# Minibinder variants against the abnormal spindle-like microcephaly-associated protein ASH domain-containing protein

Target sequence: MSTTVTQNPVINQQGSAAIDSGQFATWNTANGSQSTLTITNSSRANTLSFTIAGVPGGVNCYDNGVAKPANGLFNVPPNSPSYSVVCNGDFLGAQVTISNITNVQNDATAEIQAQTTQG

Starting minibinder: SEFLKGLSPKELKELIEAYRLAQLKIAGKQTVDIVVEEYGPNDPEFLKIKKKYNKKFDKATSRKDAGKVMKAFIKAFHKWKAKKEAEANN

Folding the sequences together gives this model.
Amino acid sequence: MSTTVTQNPVINQQGSAAIDSGQFATWNTANGSQSTLTITNSSRANTLSFTIAGVPGGVNCYDNGVAKPANGLFNVPPNSPSYSVVCNGDFLGAQVTISNITNVQNDATAEIQAQTTQG
Amino acid sequence: SEFLKGLSPKELKELIEAYRLAQLKIAGKQTVDIVVEEYGPNDPEFLKIKKKYNKKFDKATSRKDAGKVMKAFIKAFHKWKAKKEAEANN
Repeated sequence: MSTTVTQNPVINQQGSAAIDSGQFATWNTANGSQSTLTITNSSRANTLSFTIAGVPGGVNCYDNGVAKPANGLFNVPPNSPSYSVVCNGDFLGAQVTISNITNVQNDATAEIQAQTTQG
Repeated sequence: SEFLKGLSPKELKELIEAYRLAQLKIAGKQTVDIVVEEYGPNDPEFLKIKKKYNKKFDKATSRKDAGKVMKAFIKAFHKWKAKKEAEANN
């Protein structure tokens, strides 16, 4: 049976979520604090494809250590437990959306971690 | 803020659902725009897919509808991508 898309996880400032193809996560970010968004692929077989939107200027994103624009599309290879997409900065209270666009026939789960540093 | 104080539980639930639906429609259209920009911003066929799915997100009336639109877009995107890869091999 297909996955219902009525469940869209919401992360308020910090927390974690997992999303499958066709699902969205919404992250309500802190303002005035440094935060880190980390996204990994838990699939051993399938490439994860996802988009990040709503990130304000001043946030730095890295595709497995390689600097990339924060708002855009990322692909994370399968069976790569150390491969991560990481974004760091003050997200200024913006609402960030992570959308899993992996091919439904070859689904991969995006594992999302958001942490806000105190001070 | 003052607006919320006058709402019944039913009215508050309806407002929350409308807000969540709007957020999903915005997220869906952002996803479509990003995918098109990355893979085929100048491809006429894919620009038709962009217009079609942006319109479908605009018309969605429930979170379930918006989710179905997203999955349909993902299928259309991957079908288009496979077609273009096949054309490049000829």

All structures and binding effects here are predictions rather than measurements, and they may be mistaken.

## Design 1: Tyr39 to Asp

Mutating binder Tyr39 to Asp gives a design that scores far below the start, which remains the working design. The tyrosine, on helix 2, rests against target Leu73, whereas the aspartate variant cannot be placed on the target with confidence. A short, charged side chain is probably a poor cover for this hydrophobic strand residue.

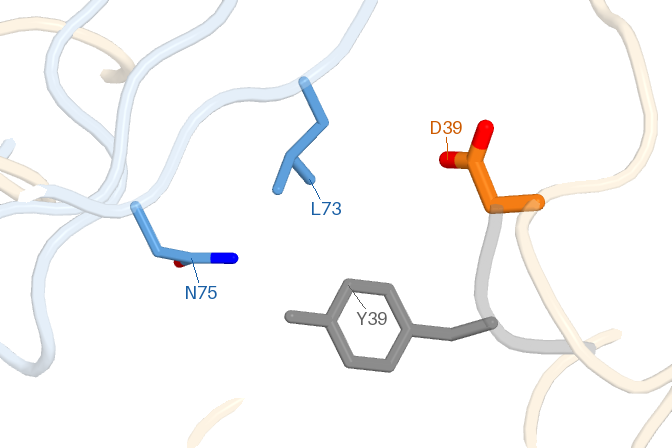
Tyr39 to Asp, laid onto the earlier pose, with the old side chain gray, the new one orange, and target Leu73 and Asn75 blue. Only one of the repeated predictions is pictured each time, with dashes for its possible hydrogen bonds; the text counts only contacts that most of the models share.

## Design 2: Val35 to Lys

With Val35 to Lys in helix 2, the binder scores far below the working design. The valine only grazes target Thr51, Leu73 and Ile101, yet no reliable binding pose emerges once it is replaced. The likely difficulty is fitting a long, charged side chain into a largely nonpolar space.

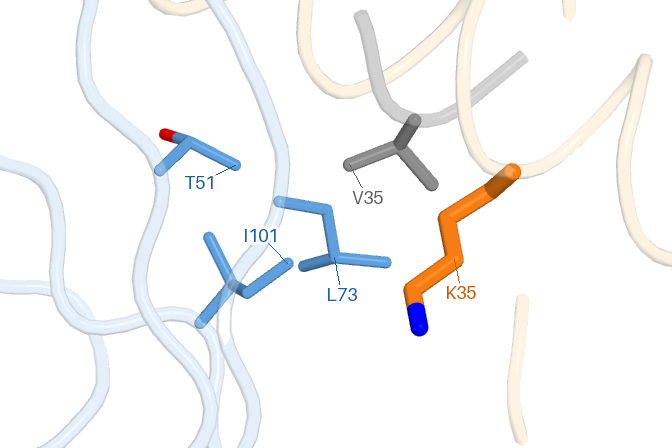
Binder Val35 to Lys, with target Thr51, Leu73 and Ile101.

## Design 3: Ile74 to Val

Ile74 to Val, in binder helix 4, scores above the working design and is carried forward. Isoleucine touches target Ile101 and Val104; valine keeps only Ile101, while binder Lys71 gains a contact with target Gly22. Removing one carbon may let the helix settle more comfortably against the target.

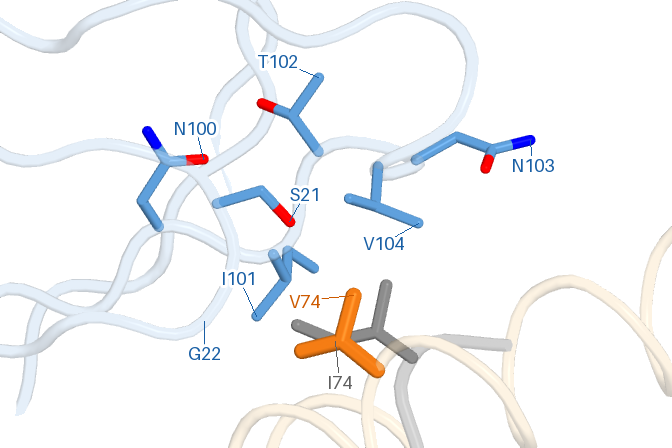
Binder Ile74 to Val, with target Gly22, Ile101 and Val104.

## Design 4: Ala27 to Ile

The design with binder Ala27 to Ile scores below the working design. Both side chains reach from helix 2 to target Phe24 and Thr97, so the added bulk finds no new partner, and binder Gln30 loses its contact with target Ala53. The branched side chain may prop the helix away from the target's strands.

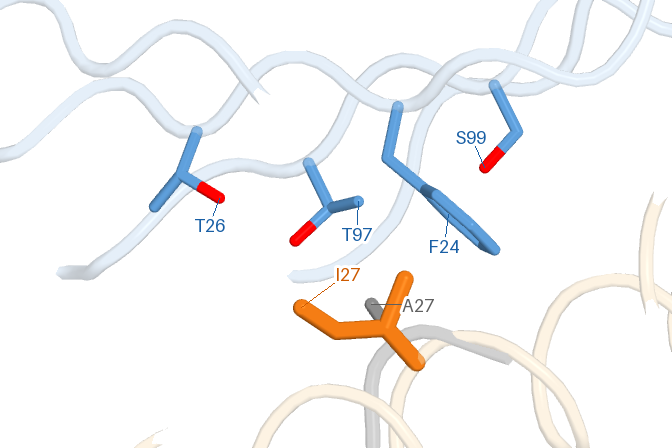
Binder Ala27 to Ile, with target Phe24, Thr26, Thr97 and Ser99.

## Design 5: Ala27 to Lys

Changing binder Ala27 to Lys also scores below the working design. Lysine retains the contacts with target Phe24 and Thr97 and adds hydrogen bonds to target Thr26 and Gln95, but binder Gln30 again parts from target Ala53. The new bonds apparently do not repay the cost of accommodating a larger residue.

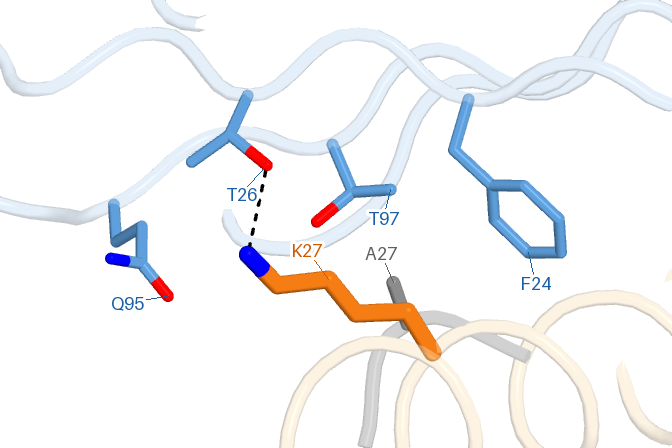
Binder Ala27 to Lys, with target Phe24, Thr26, Gln95 and Thr97.

## Design 6: Glu38 to His

After the mutation Glu38 to His in helix 2, the binder scores above the working design and takes its place, with Val74 retained. Both residues lie against target Leu73, so no new contact explains the gain. A mostly neutral ring plausibly suits the leucine better than a carboxylate, which prefers to stay in water.

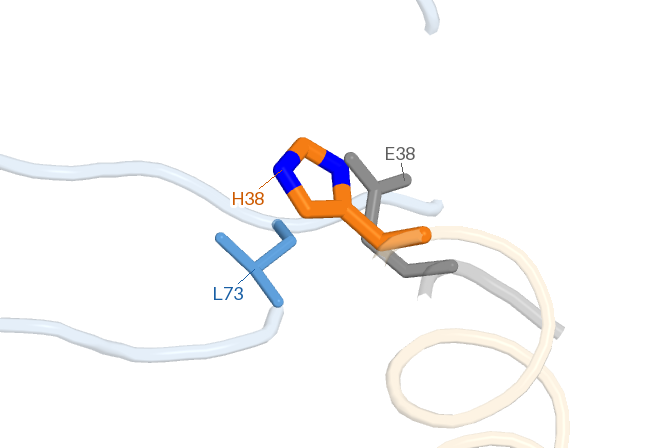
Binder Glu38 to His, with target Leu73.

## Design 7: Ala66 to Val

Ala66 to Val, in binder helix 4, scores below the working design. Alanine hardly reaches target Phe24 and valine makes a fuller contact, so the contacts alone do not explain the drop. Valine branches close to the backbone and is less favorable in a helix, a cost that may outweigh the extra packing.

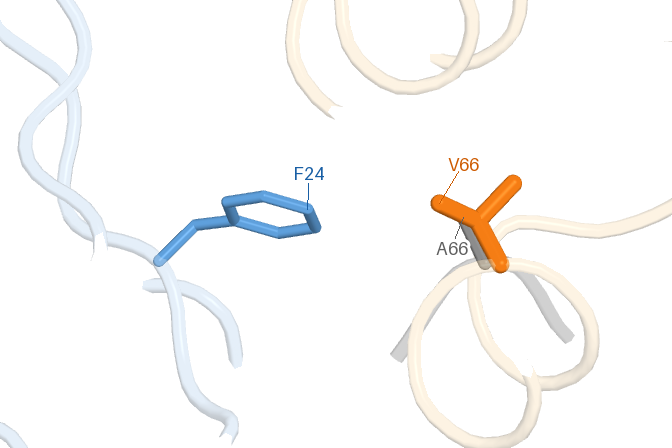
Binder Ala66 to Val, with target Phe24.

## Design 8: His78 to Tyr

The binder carrying His78 to Tyr in helix 4 scores below the working design. Histidine sits against target Thr102 and Asn103 and hydrogen bonds to the backbone of Ile101 and Asn103 in that loop. Tyrosine preserves all of this except the bond to Asn103. The compact histidine ring, with its two nitrogens, seems better shaped to bridge both backbone sites.

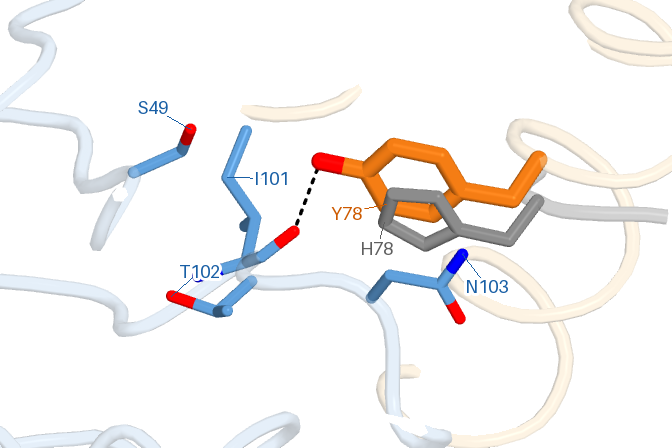
Binder His78 to Tyr, with target Ser49, Ile101, Thr102 and Asn103.

## Design 9: Thr31 to Lys

Mutating binder Thr31 to Lys leaves the design scoring far below the working design. Threonine, on helix 2, both touches and hydrogen bonds to target Thr51. With lysine, the modelled complex is too uncertain for its contacts to be read. There is probably too little room between helix and strand for a long, charged residue.

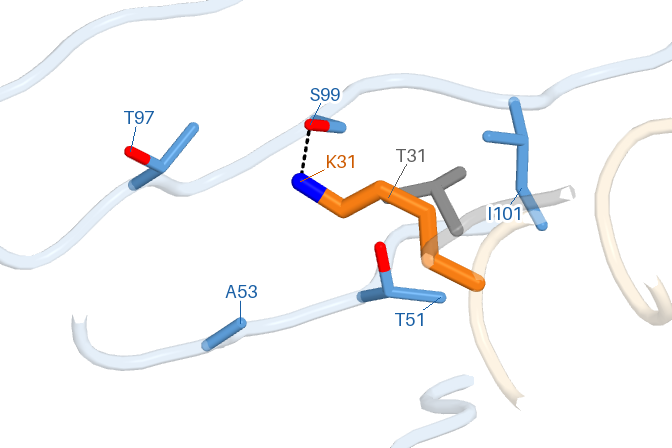
Binder Thr31 to Lys, with target Thr51, Ala53, Thr97, Ser99 and Ile101.

## Design 10: Val74 to Ala

With Val74 to Ala, the binder scores far below the working design. In the working design, valine spans target Gly22 and Ile101. Alanine reaches only Ile101, and binder His78 no longer rests against target Thr102. Together with the isoleucine result, this suggests a narrow size preference, with valine filling the space without crowding it.

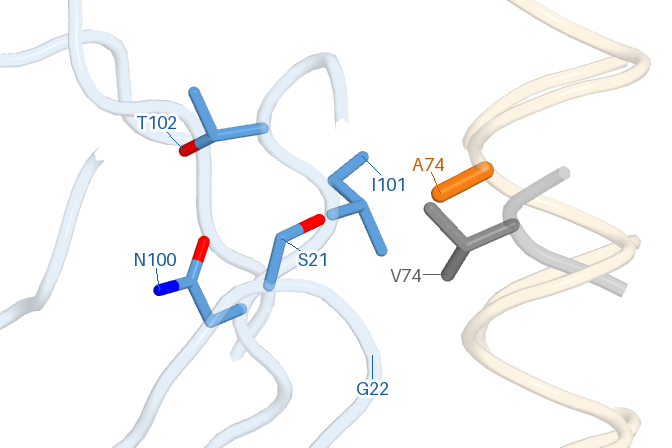
Binder Val74 to Ala, with target Gly22, Ile101 and Thr102.

## Design 11: Gly67 to Phe

Gly67 to Phe, in binder helix 4, scores below the working design. Glycine just brushes target Asn8, Gly22 and Phe24. The new ring makes fuller contact with target Thr6, Asn8 and Phe24, but binder Gln23 on helix 2 loses touch with target Gln95. Making room for the ring may shift the binder at the expense of its fit elsewhere.

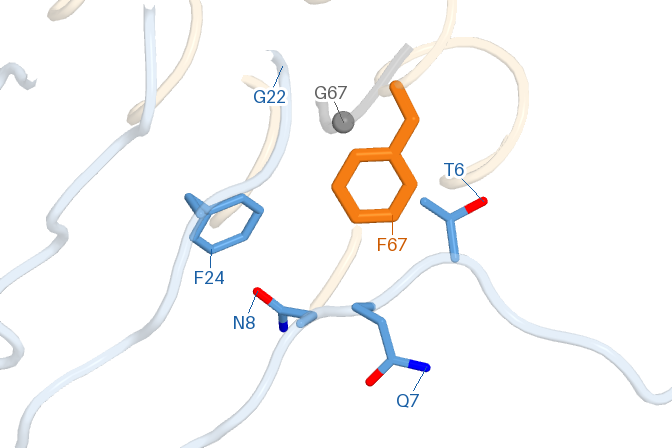
Binder Gly67 to Phe, with target Thr6, Gln7, Asn8, Gly22 and Phe24.

## Design 12: Gly67 to His

The design with binder Gly67 to His scores far below the working design. In place of glycine's light contacts with target Asn8, Gly22 and Phe24, histidine leans on target Gln7. Both rings may obstruct the close approach of helix 4, and histidine lacks the packing against Phe24 that could partly compensate in the phenylalanine variant.

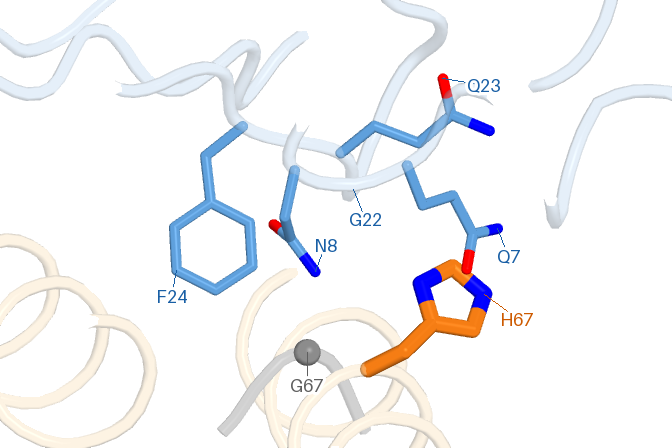
Binder Gly67 to His, with target Gln7, Asn8, Gly22 and Phe24.

## Design 13: Ala66 to Phe

Changing binder Ala66 to Phe scores above the working design, and the mutation joins Val74 and His38. Phenylalanine meets target Phe24, which alanine scarcely reaches. Binder Arg63 gains a contact with target Thr26, while binder Met70 gives up its own with Phe24. Since valine also touches Phe24 without benefit, the gain may come from the reach and broad face of an aromatic ring.

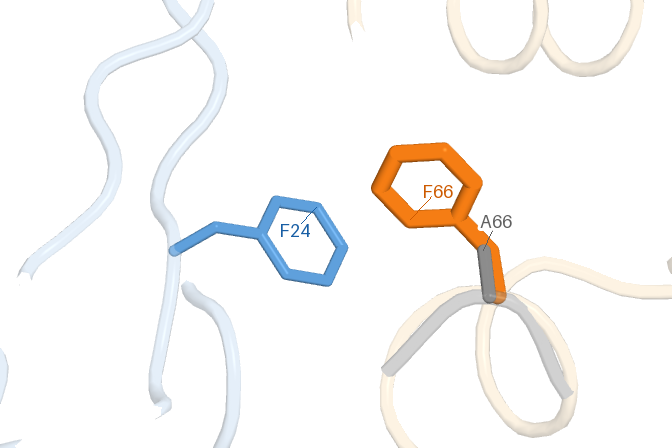
Binder Ala66 to Phe, with target Phe24.

## Design 14: Arg63 to His

With Arg63 to His in helix 4, the binder scores below the working design. Arginine lies along target Phe24 and Thr26 and forms hydrogen bonds to Thr26 and to the backbone of target Asn8 and Pro9. Histidine keeps only a glancing contact with Phe24. It presumably lacks the length and the spread of donor groups needed to link these sites.

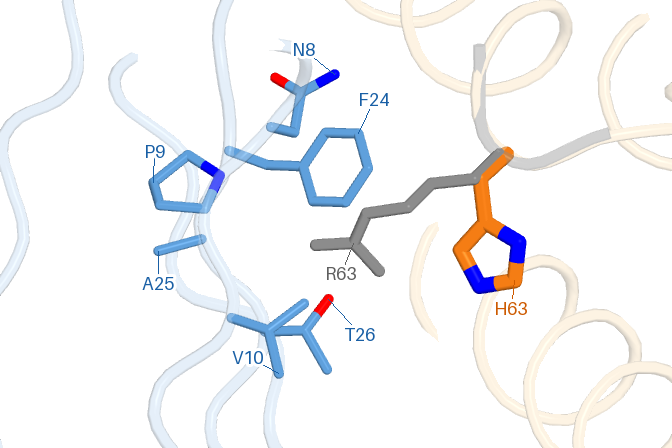
Binder Arg63 to His, with target Asn8, Pro9, Phe24 and Thr26.

## Design 15: Gln23 to Ala

Gln23 to Ala, in binder helix 2, scores about level with the working design, which keeps its glutamine. Either residue contacts target Gln95. This suggests that the part of the side chain nearest the backbone is enough and that the amide contributes little.

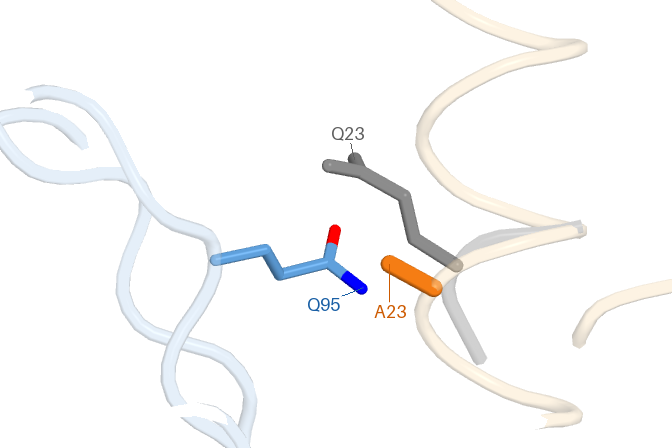
Binder Gln23 to Ala, with target Gln95.

## Design 16: Ala27 to Leu

The binder carrying Ala27 to Leu scores far below the working design. Alanine now touches only target Thr97, while leucine also reaches target Ala53, Gly54, Val55 and Gln95. Binder Gln23 gains a hydrogen bond to Gln95, but binder Gln30 loses both its contact with Ala53 and its bond to the Gly54 backbone. Every larger residue tried here separates Gln30 from Ala53, which suggests that bulk disturbs the seating of helix 2.

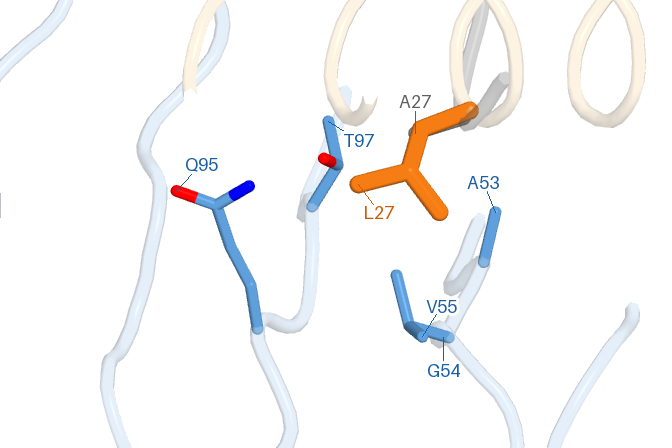
Binder Ala27 to Leu, with target Ala53, Gly54, Val55, Gln95 and Thr97.

## Design 17: Arg63 to Glu

Mutating binder Arg63 to Glu gives a design that scores below the working design. Glutamate still touches target Phe24 but makes none of arginine's hydrogen bonds, probably because it is shorter and cannot donate to backbone carbonyls. On helix 2, binder Thr31 gains a hydrogen bond to target Thr51, but the backbone of binder Arg20 loses one to target Gln95, and binder Tyr39 comes away from target Leu73.

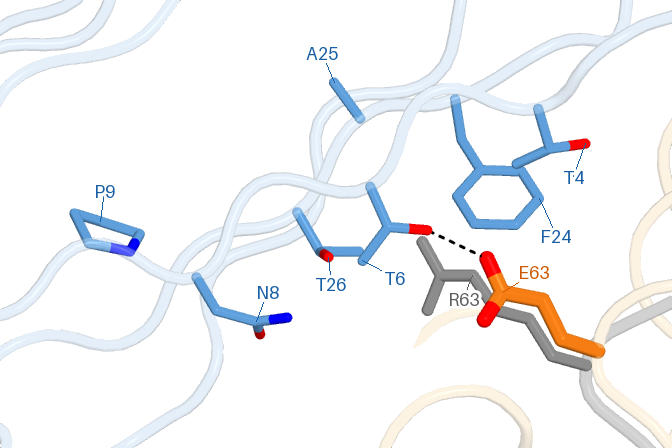
Binder Arg63 to Glu, with target Asn8, Pro9, Phe24 and Thr26.

## Design 18: Phe66 to Trp

With Phe66 to Trp, the binder scores about the same as the working design, so phenylalanine stays. Tryptophan holds the contact with target Phe24 and extends to target Thr97, while binder Val74 loses touch with target Gly22. These changes may offset each other, and either aromatic ring appears to serve.

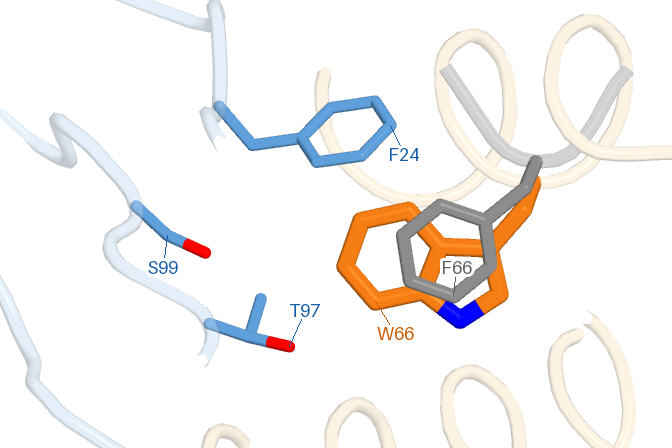
Binder Phe66 to Trp, with target Phe24, Thr97 and Ser99.

## Ile74 to Val, Glu38 to His and Ala66 to Phe together

The best of the series is design 13, which carries these three mutations. It scores far above the start, and its interface is predicted with confidence.

Final sequence: SEFLKGLSPKELKELIEAYRLAQLKIAGKQTVDIVVEHYGPNDPEFLKIKKKYNKKFDKATSRKDFGKVMKAFVKAFHKWKAKKEAEANN

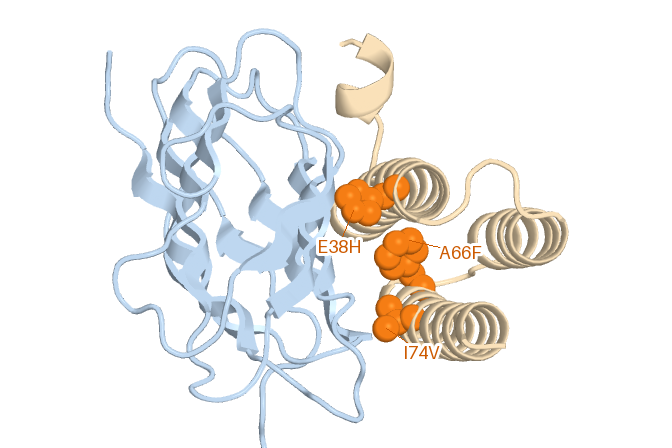
The whole final complex, with the target pale blue, the binder pale orange, and the mutated side chains His38, Phe66 and Val74 as orange spheres.

## What the predictions favor

The predictions favor a binder that lays helices 2 and 4 closely across the target's strands and adjoining loops. On helix 2, they prefer small residues at Ala27 and Thr31, facing target Thr97 and Thr51, with binder Gln30 able to reach target Ala53 and Gly54. Target Leu73 is best covered by nonpolar or ring-bearing side chains, here binder Ile34, His38 and Tyr39.

On helix 4, they favor arginine at 63 for hydrogen bonds to target Asn8, Pro9 and Thr26, an aromatic ring at 66 against target Phe24, and glycine at 67. Position 74 calls for a valine-sized group between target Gly22 and Ile101, and position 78 for a histidine bridging the backbone of target Ile101 and Asn103.

For predicted binding, the binder changes to avoid are bulk at 27 or 67, lysine at 31 or 35, acidic residues facing target Leu73, and shrinking position 74 to alanine. Added contacts alone are a poor guide, because a larger side chain can touch more of the target while its neighbors lose their hold.